# Side-chain swaps in a nanobody against pyrimidine/purine nucleoside phosphorylase

The target is pyrimidine/purine nucleoside phosphorylase from Pseudomonadota: MSTQFDHASINKKANVYFDGKCISYNITFPDQTRKTVGVIMPGTLNFGTDVPEVMEIVDGKCRVRIGSDGEWKNCSGGQQFKVPAKSSFEIEVQETVHYVCHFNNQ

The starting nanobody, numbered sequentially along its chain, is: EVQLVESGGGVVQPGGSLRLSCAASGFTFSDYPLYWYRQAAGIERELIASINNNGAANYVDSVKGRFTISRDNSENTMYLQMNSLRAEDTGLYYCAKPKYASLHQDYLVEDKLYWGQGTLVTVSS

A model of the two together, with the target as the first chain:
């Protein structure tokens, strides 16, 4: 897996969630593919989905639960997890997570 | 505990303007996108405008260029400025908040929404 993106446009204003516990930037590629690159500080947060998402964990340690009643699964740097469309996930961060979120199977 | 209270509806002639407000409480306003829906008689509610955390707006074609959505995070209030009103704009206007924030704010999480009570807009000659 590459450690960097090349030739991307970055919106200068970050997305800030939950009093700064999650911060990300929107990235747009020449083919109009959109991703986010972000950081989640230690704590537990919930997010919802519209389209399928793949959360690539670049570094850090967390455990995740898909939906409201799924099993918790550990996830750390070099791993990823998938979230279905029109669903949600809960992420419990033990060590600051650096992530890429991929949308709509791209 | 989540509360959304719409105001600013009324009766207006075609070509007129109205400004709707949605006062919000019970959640951290700046963490979530917000939506305006409308419902004409005998029709299901339709999304007409959305505004993400960063203030970026999206509109359905039927209101694009006539309506402007905005938000003031310091006042926990979302607005809808409606210009050049037409008879077909008549209906109940609702603000809505998703249960979950999305990691990409351009995607709409509509699966579970909190709703206000609605404010009536009547466009008649």
């Amino acid at each position: 897996m590459s450690t960097q993106f090349d030739h991307a446009s970055i919106n200068k204003k970050a997305n800030v969630y939950f009093d700064g516990k999650c911060i990300s930037y929107n990235i747009t590629f020449p083919d109009q593919t959109r991703k986010t690159v972000g950081v989640i500080m230690p704590g537990t947060l919930n997010f919802g989905t519209d389209v399928p998402e793949v959360m690539e964990i670049v570094d850090g340690k967390c455990r995740v639960r898909i939906g409201s009643d799924g099993e918790w699964k550990n996830c750390s740097g070099g791993q990823q997890f998938k979230v279905p469309a029109k669903s949600s996930f809960e992420i419990e961060v033990q060590e600051t997570v650096h992530y890429v979120c991929h949308f709509n199977n791209q | 505990e989540v509360q959304l209270v719409e105001s600013g509806g009324g009766v207006v002639q075609p070509g007129g303007s109205l400004r709707l407000s949605c006062a919000a409480s019970g959640f951290t306003f700046s963490d979530y996108p917000l939506y305006w829906y409308r419902q004409a008689a005998g029709i299901e509610r339709e999304l007409i405008a959305s505004i993400n955390n960063n203030g970026a707006a999206n509109y359905v074609d039927s209101v694009k260029g006539r309506f402007t959505i905005s938000r003031d995070n310091s006042e926990n209030t979302m607005y809808l400025q409606m210009n050049s009103l037409r008879a077909e704009d008549t209906g109940l206007y609702y603000c809505a908040k998703p249960k979950y924030a999305s990691l990409h704010q351009d995607y709409l999480v509509e699966d579970k929404l909190y709703w206000g009570q609605g404010t009536l807009v009547t466009v008649s000659s």

All structures and outcomes here are computed rather than measured, each effect coming from a comparison of predicted interfaces.

## The CDR3 loop

The first mutant carries D111→N in the binder's CDR3, where the aspartate only grazes target K86. This variant should bind more tightly than the starting design. The asparagine packs against target K86 and hydrogen-bonds to the backbone of target S87, while binder Y107 gains a hydrogen bond to target R34. An amide can donate a hydrogen bond where a carboxylate cannot, which may explain the gain. This mutant becomes the template, the design on which further swaps are made.

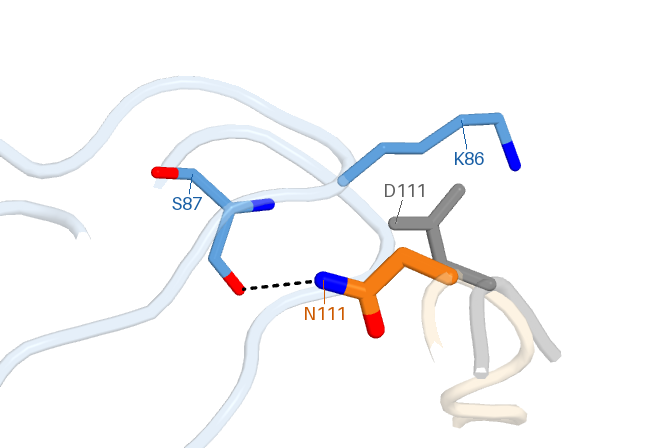
D111→N beside target K86 and S87, with the old side chain in gray, the new one in orange and target residues in blue. Throughout, dashed lines are the polar contacts of just the one model drawn; a bond that most other predictions lack is treated as absent in the text.

The binder is next modified through E110→K/L113→A, at two positions with no steady hold on the target. Its predicted affinity falls sharply, and the template stays. Neither new residue makes a lasting contact, while binder H104 leaves target R34 and T36 and binder Y107 loses its hydrogen bond. The effect may be indirect, through the shape of the loop, and cannot be assigned to either swap.

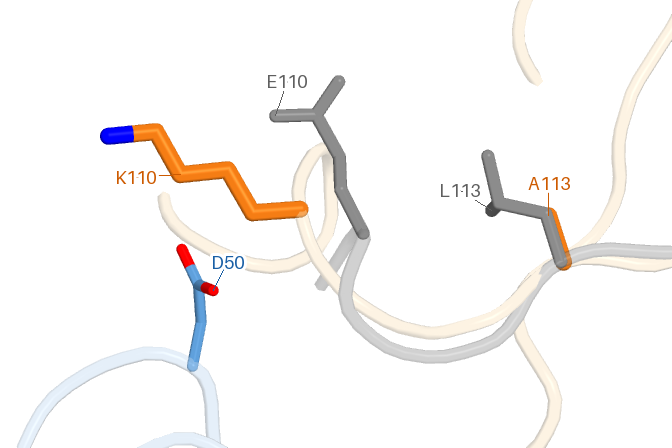
E110→K/L113→A with target D50, the old binder laid onto the new pose.

Mutant A101→P alters an alanine that rests on target Y17 and shares a backbone hydrogen bond with target G48. Predicted binding is preserved. Proline keeps both contacts and adds target F18, but binder H104 slips off target R34 and T36. The small ring appears to fit beside these aromatics without a net benefit, and the swap is not kept.

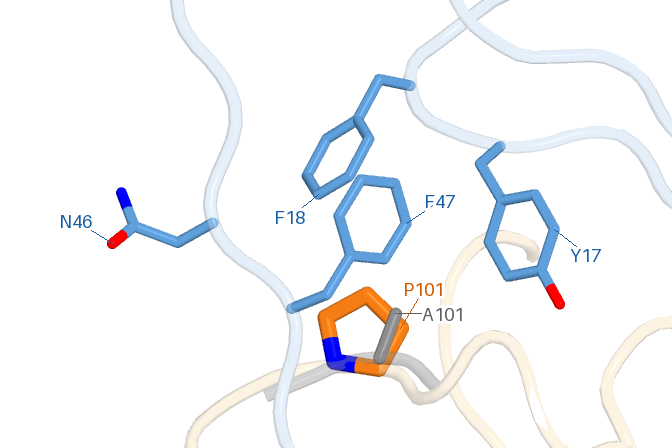
A101→P with target Y17, F18, N46 and F47.

Q105→L replaces a glutamine lying against target N15 and Y17. The variant should bind less tightly than the template. Leucine gives up both contacts and merely brushes target N26, suggesting that this partly polar patch suits an amide better than a branched hydrocarbon.

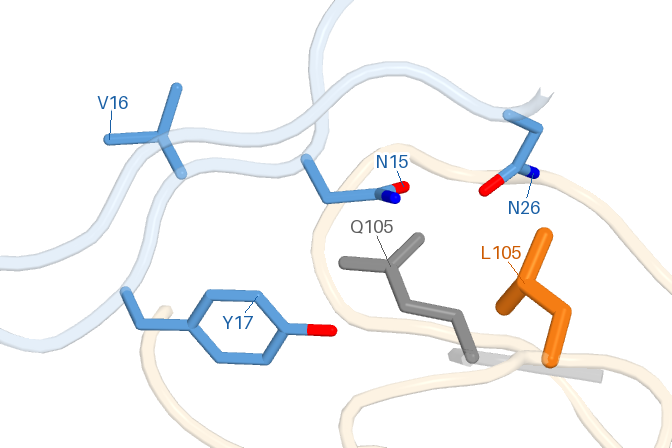
Q105→L with target N15, V16, Y17 and N26.

Through Y100→R, the binder exchanges a tyrosine that covers target N46, F47, G48 and S88. Its modelled affinity drops steeply. Arginine reaches the same four residues and even hydrogen-bonds to N46, but binder H104 and Y107 lose interactions with target R34. A flexible, charged chain is probably a poor substitute for a flat ring lying across these strands.

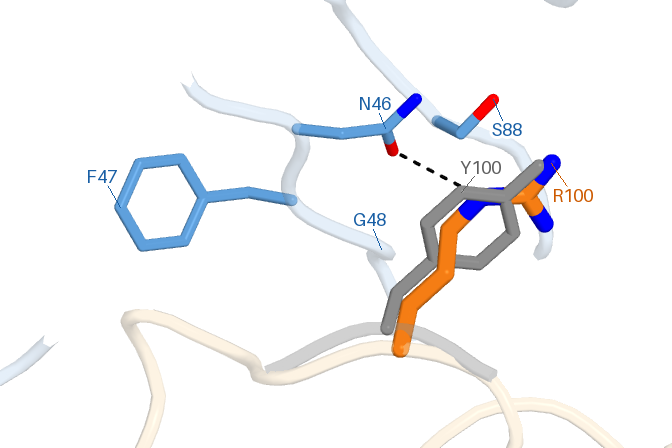
Y100→R with target N46, F47, G48 and S88.

Mutant Y107→K replaces a tyrosine that hydrogen-bonds to target R34 and packs against target R34, D50, V51 and F103. Predicted binding is greatly diminished. The complex has no reliable pose, so no new contacts can be described. Lysine plausibly covers the hydrophobic V51 and F103 poorly and brings a like charge close to R34.

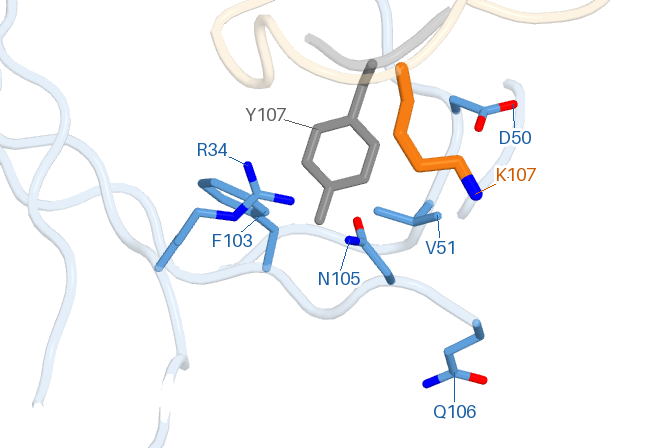
Y107→K with target residues including R34, D50, V51 and F103.

## The CDR2 edge and the middle of CDR3

N54→G/L108→Y pairs a CDR2 swap with one in CDR3. Binder N54 leans on target K13 and hydrogen-bonds to target N15, whereas binder L108 hardly reaches target D50. The variant should bind more weakly than the template. Glycine makes a backbone hydrogen bond to K13 but loses the bond to N15, and the tyrosine remains peripheral. The missing amide is a plausible cost, though the two swaps are not separated.

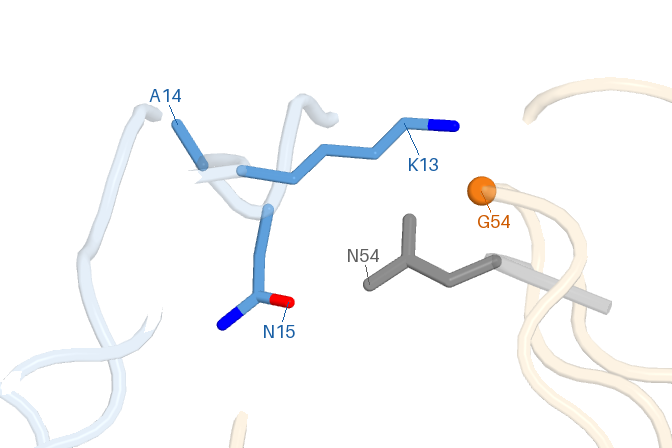
N54→G with target K13, A14 and N15.

With L103→F/Y107→A, the binder changes both the leucine seated among target F47, M55, F89 and C101 and the tyrosine spanning target R34, D50, V51 and F103. Its predicted affinity falls. The new phenylalanine leaves F89 but adds target Y17, C22, Y99 and F103, while the alanine only skims D50. Wider contact in the pocket may fail to repay the loss of the tyrosine, or the larger ring may itself fit less well.

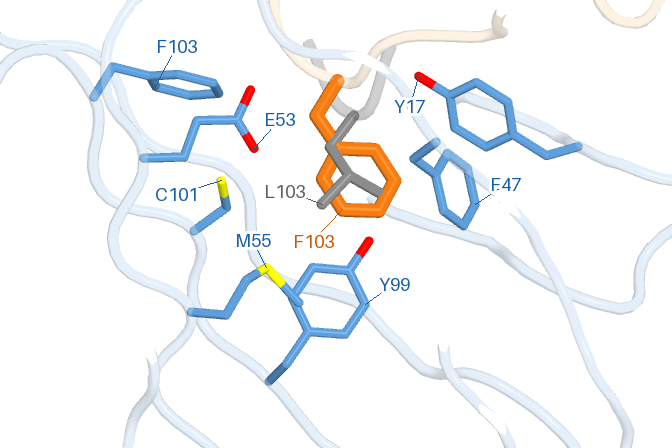
L103→F with target Y17, F47, E53, M55, Y99, C101 and F103.

Mutant L108→I reshapes a side chain at the fringe of target D50. Computed binding is about unchanged, and the template is retained. Isoleucine is just as marginal, as seems reasonable for a conservative swap at the rim. Binder V109 gains contact with target T49, and binder Y107 loses its hydrogen bond to target R34, which suggests that this bond is dispensable.

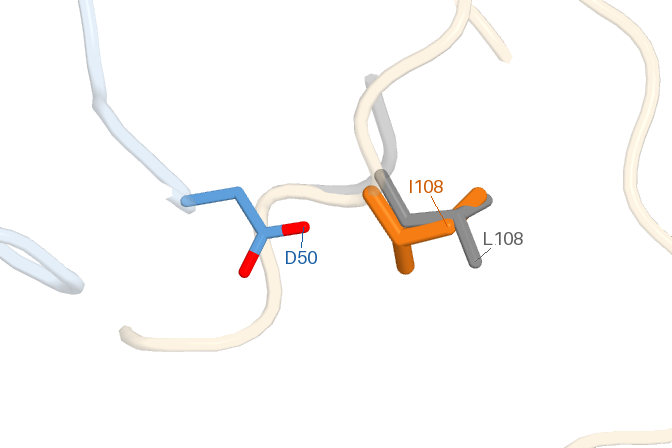
L108→I with target D50.

N54→G/L108→K again removes the asparagine that meets target K13 and N15, now with lysine replacing the leucine near target D50. This variant should bind far less tightly than the template. Both new residues make only glancing contact, and the lysine forms no salt bridge with D50. Since N54→G/L108→Y costs less, lysine appears to suit position 108 less than tyrosine does in this background, although its contacts do not show why.

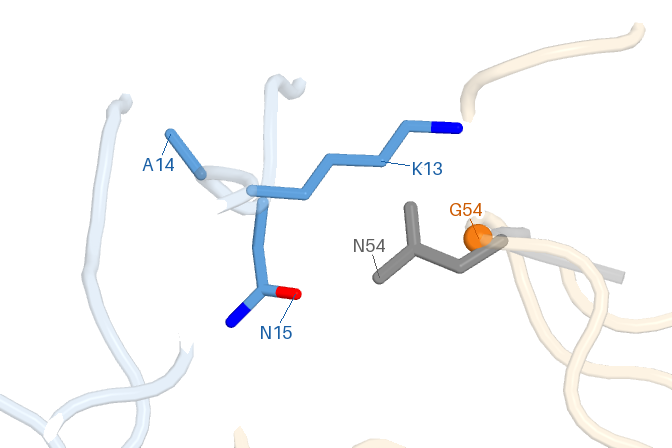
N54→G, from N54→G/L108→K, with target K13, A14 and N15.

## CDR3 across the target's strands

The binder is modified through Y107→H, placing a smaller ring where tyrosine meets target R34, D50, V51 and F103. Its expected affinity declines. Histidine holds on to D50 and V51 but no longer engages the target's R34 or F103. The loss is milder than with lysine, consistent with a small aromatic ring doing part of the tyrosine's work.

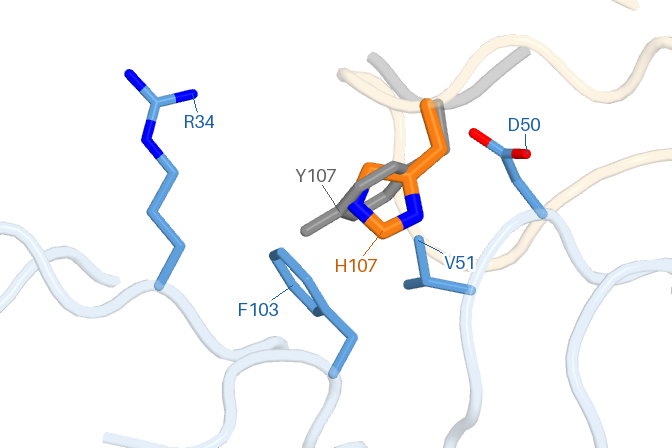
Y107→H with target R34, D50, V51 and F103.

Mutant Y100→H/D106→N changes the tyrosine over target N46, F47, G48 and S88, together with the aspartate that forms a salt bridge to target R34. Modelled binding is much diminished. Histidine keeps the same neighbours and hydrogen-bonds to N46, but the neutral asparagine makes only faint contact with target R34 and D50. The lost charge pair and the smaller, more polar ring could each contribute.

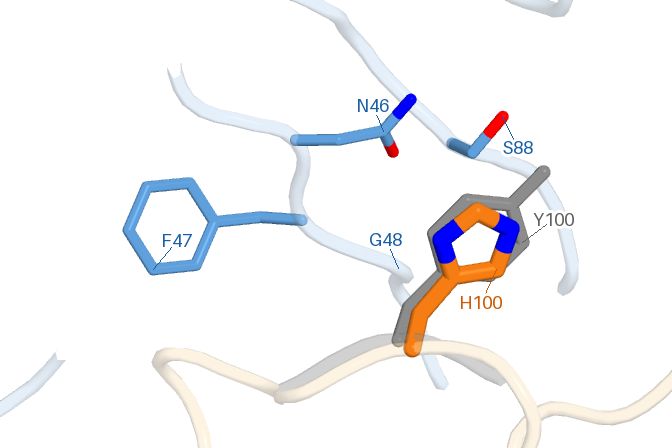
Y100→H with target N46, F47, G48 and S88.

A101→P/Y107→P introduces two prolines, one for the alanine at target Y17 and G48, the other for the tyrosine at target R34, D50, V51 and F103. The variant should bind about as well as the template, which stays in place. Binder P101 again adds target F18 and keeps the backbone bond to G48, while P107 scarcely meets D50. Extra packing or a stiffer loop may compensate for the missing tyrosine.

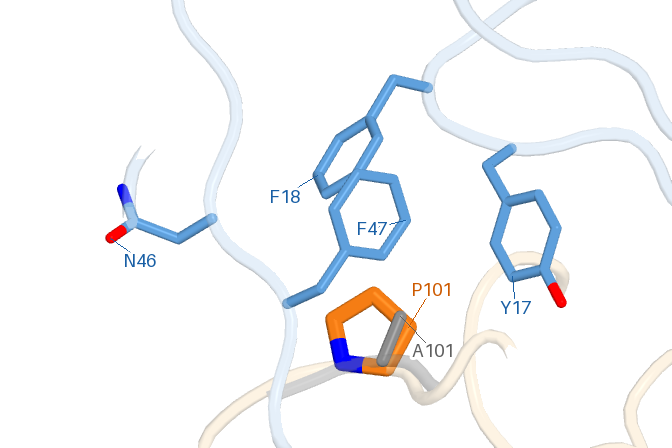
A101→P, from A101→P/Y107→P, with target Y17, F18, N46 and F47.

Through Y107→P alone, the binder exchanges that same tyrosine, with its four target neighbours, while retaining A101. Its predicted affinity falls. Proline again only brushes target D50, and binder V109 comes away from target G48. Lost aromatic packing is the likely cost. Comparison with the double mutant suggests that A101→P, though neutral by itself, offsets this loss, so the effects of swaps in this loop need not simply add.

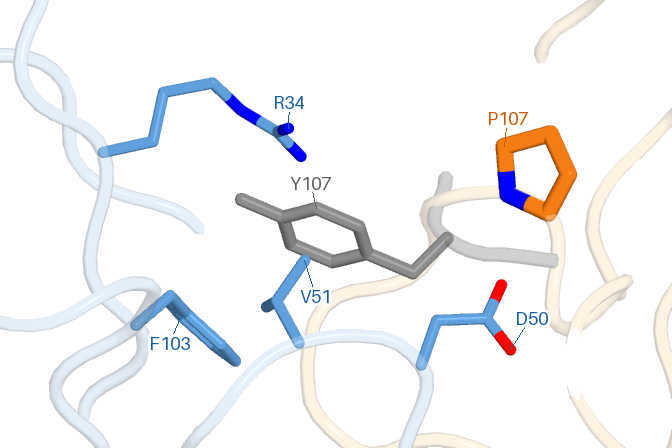
Y107→P with target R34, D50, V51 and F103.

Mutant N54→Q/Q105→Y enlarges two binder residues that both touch target N15, the first also meeting target K13 and the second target Y17. Predicted binding is strongly reduced. Binder Q54 bonds to K13 through backbone and rests on N15 without the former hydrogen bond. Binder Y105 moves to target N26, R34 and F103, while binder L103 loses target F89 and C101. The bulky ring may pull the loop from its seat, though the CDR2 swap could share the blame.

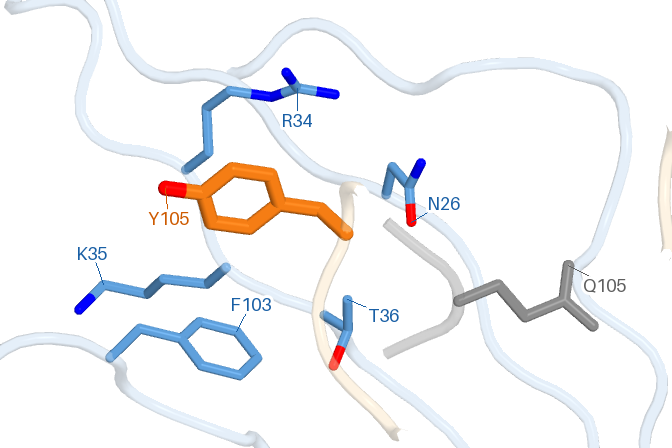
Q105→Y with target N26, R34, K35, T36 and F103, the old binder laid onto the new pose.

L103→W/Q105→H replaces the leucine enclosed by target F47, M55, F89 and C101 and the glutamine beside target N15 and Y17. The variant should bind much more weakly than the template. No trustworthy pose emerges, so any explanation is tentative. Tryptophan may be too large for a pocket that can still admit phenylalanine, but the histidine's part is unknown.

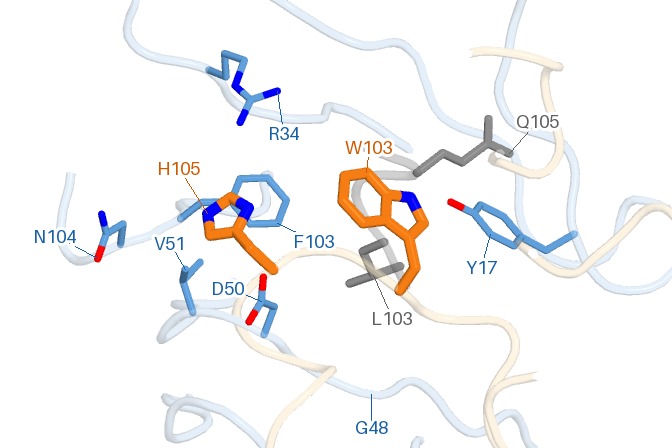
L103→W/Q105→H laid onto the earlier design's pose, with target residues including Y17, R34, G48 and F103.

The binder is altered through A101→F/L108→H, at the alanine held against target Y17 and G48 and the leucine on the edge of target D50. Its computed affinity drops markedly. Here too the placement of the binder is uncertain. Position 101 accepts alanine and proline, so a phenyl ring might crowd the close backbone pairing with G48, although an effect of the histidine cannot be excluded.

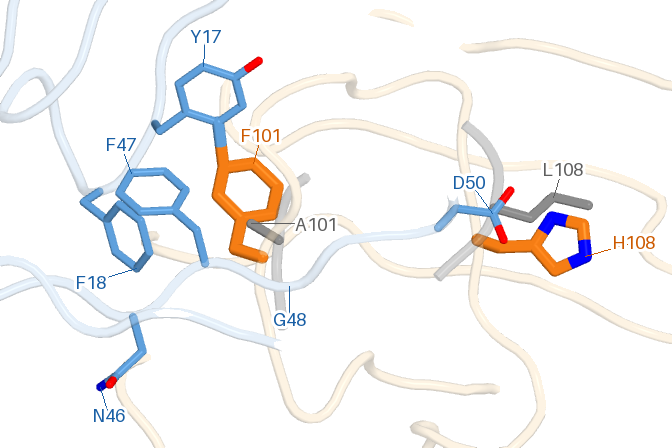
A101→F/L108→H with target Y17, F18, N46, F47, G48 and D50.

## The surface around target G48, D50 and S87

Mutant Y100→F/N111→T removes the hydroxyl from the ring over target N46, F47, G48 and S88, and replaces the asparagine that engages target K86 and S87. Expected binding is diminished. Phenylalanine retains all of the tyrosine's partners, whereas threonine finds no stable contact. This points to position 111, in keeping with the gain from D111→N, but a role for the hydroxyl remains possible.

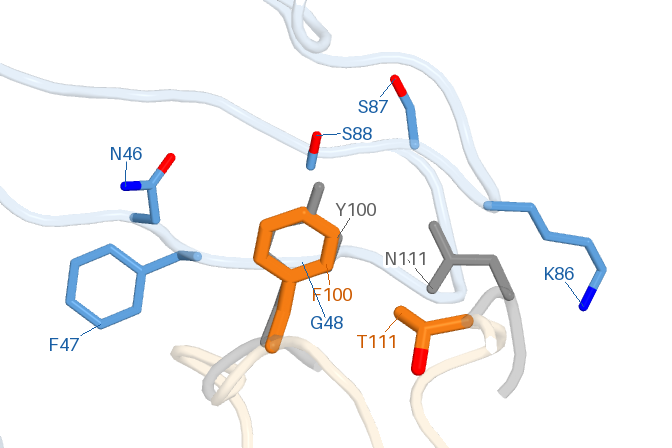
Y100→F/N111→T with target N46, F47, G48, K86, S87 and S88.

V109→Y/E110→K replaces a valine resting on target G48 and a glutamate with no lasting target contact. The variant should bind far more tightly than the template, and it takes the template's place. Binder Y109 lies on G48, K110 forms a salt bridge with target D50, and in CDR2, N53 gains contact with target Y17. A broad ring over glycine and a complementary charge are both plausible gains, but neither swap is tested alone. E110→K makes no such bridge when paired with L113→A, where predicted binding is far weaker, so its value probably depends on the surrounding loop.

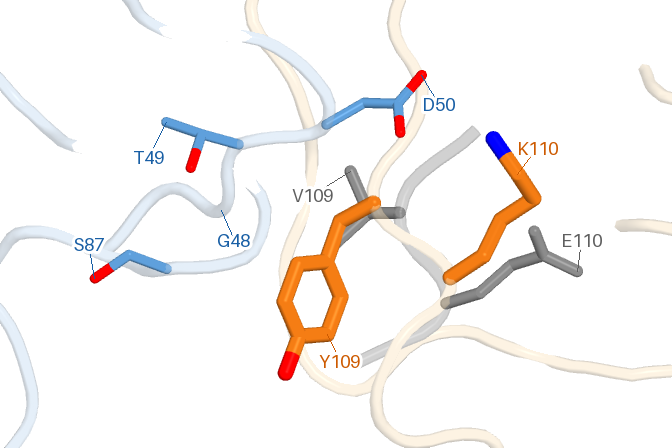
V109→Y/E110→K with target G48, T49, D50 and S87.

## The interface as a whole

The best design carries D111→N/V109→Y/E110→K. Its interface is modelled with confidence, and it is predicted to bind far more tightly than the starting nanobody.

Its sequence is: EVQLVESGGGVVQPGGSLRLSCAASGFTFSDYPLYWYRQAAGIERELIASINNNGAANYVDSVKGRFTISRDNSENTMYLQMNSLRAEDTGLYYCAKPKYASLHQDYLYKNKLYWGQGTLVTVSS

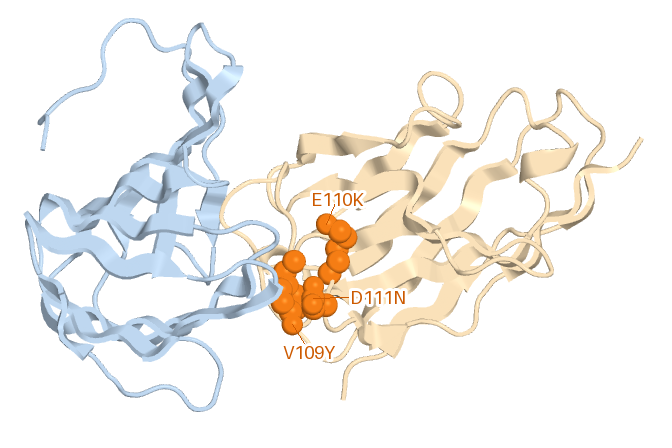
The whole final complex, with the target in pale blue, the binder in pale orange and the side chains changed by D111→N/V109→Y/E110→K as orange spheres.

The predictions favor a binder whose CDR3 lies across the target's strands. Binder position 100 is best served by a large aromatic ring over target N46, F47, G48 and S88, and position 101 by a small residue, alanine or proline, that keeps the backbone pairing with G48. Leucine at binder position 103 suits the hydrophobic pocket of target F47, M55, F89 and C101. Tyrosine at 107 is preferred to every single replacement tried, probably for its packing on target V51 and F103, since the best design lacks its hydrogen bond to target R34.

Around this core, the predictions favor matched polar partners: binder D106 opposite target R34, binder N111 beside target K86, binder N54 bonded to target N15, and glutamine at binder position 105. The largest predicted gain comes from binder Y109 and K110 together, set against target G48 and D50, with binder L113 left in place.

The swaps to avoid are a positive charge at binder position 100 or 107 and leucine at 105. Evidence from paired swaps also argues, less firmly, against bulky rings at 101, 103 or 105, lysine at 108, and the loss of N54 or D106. A longer list of contacts is no assurance of tighter predicted binding; the gains here come from the far end of CDR3, with the side chains of its core left unchanged.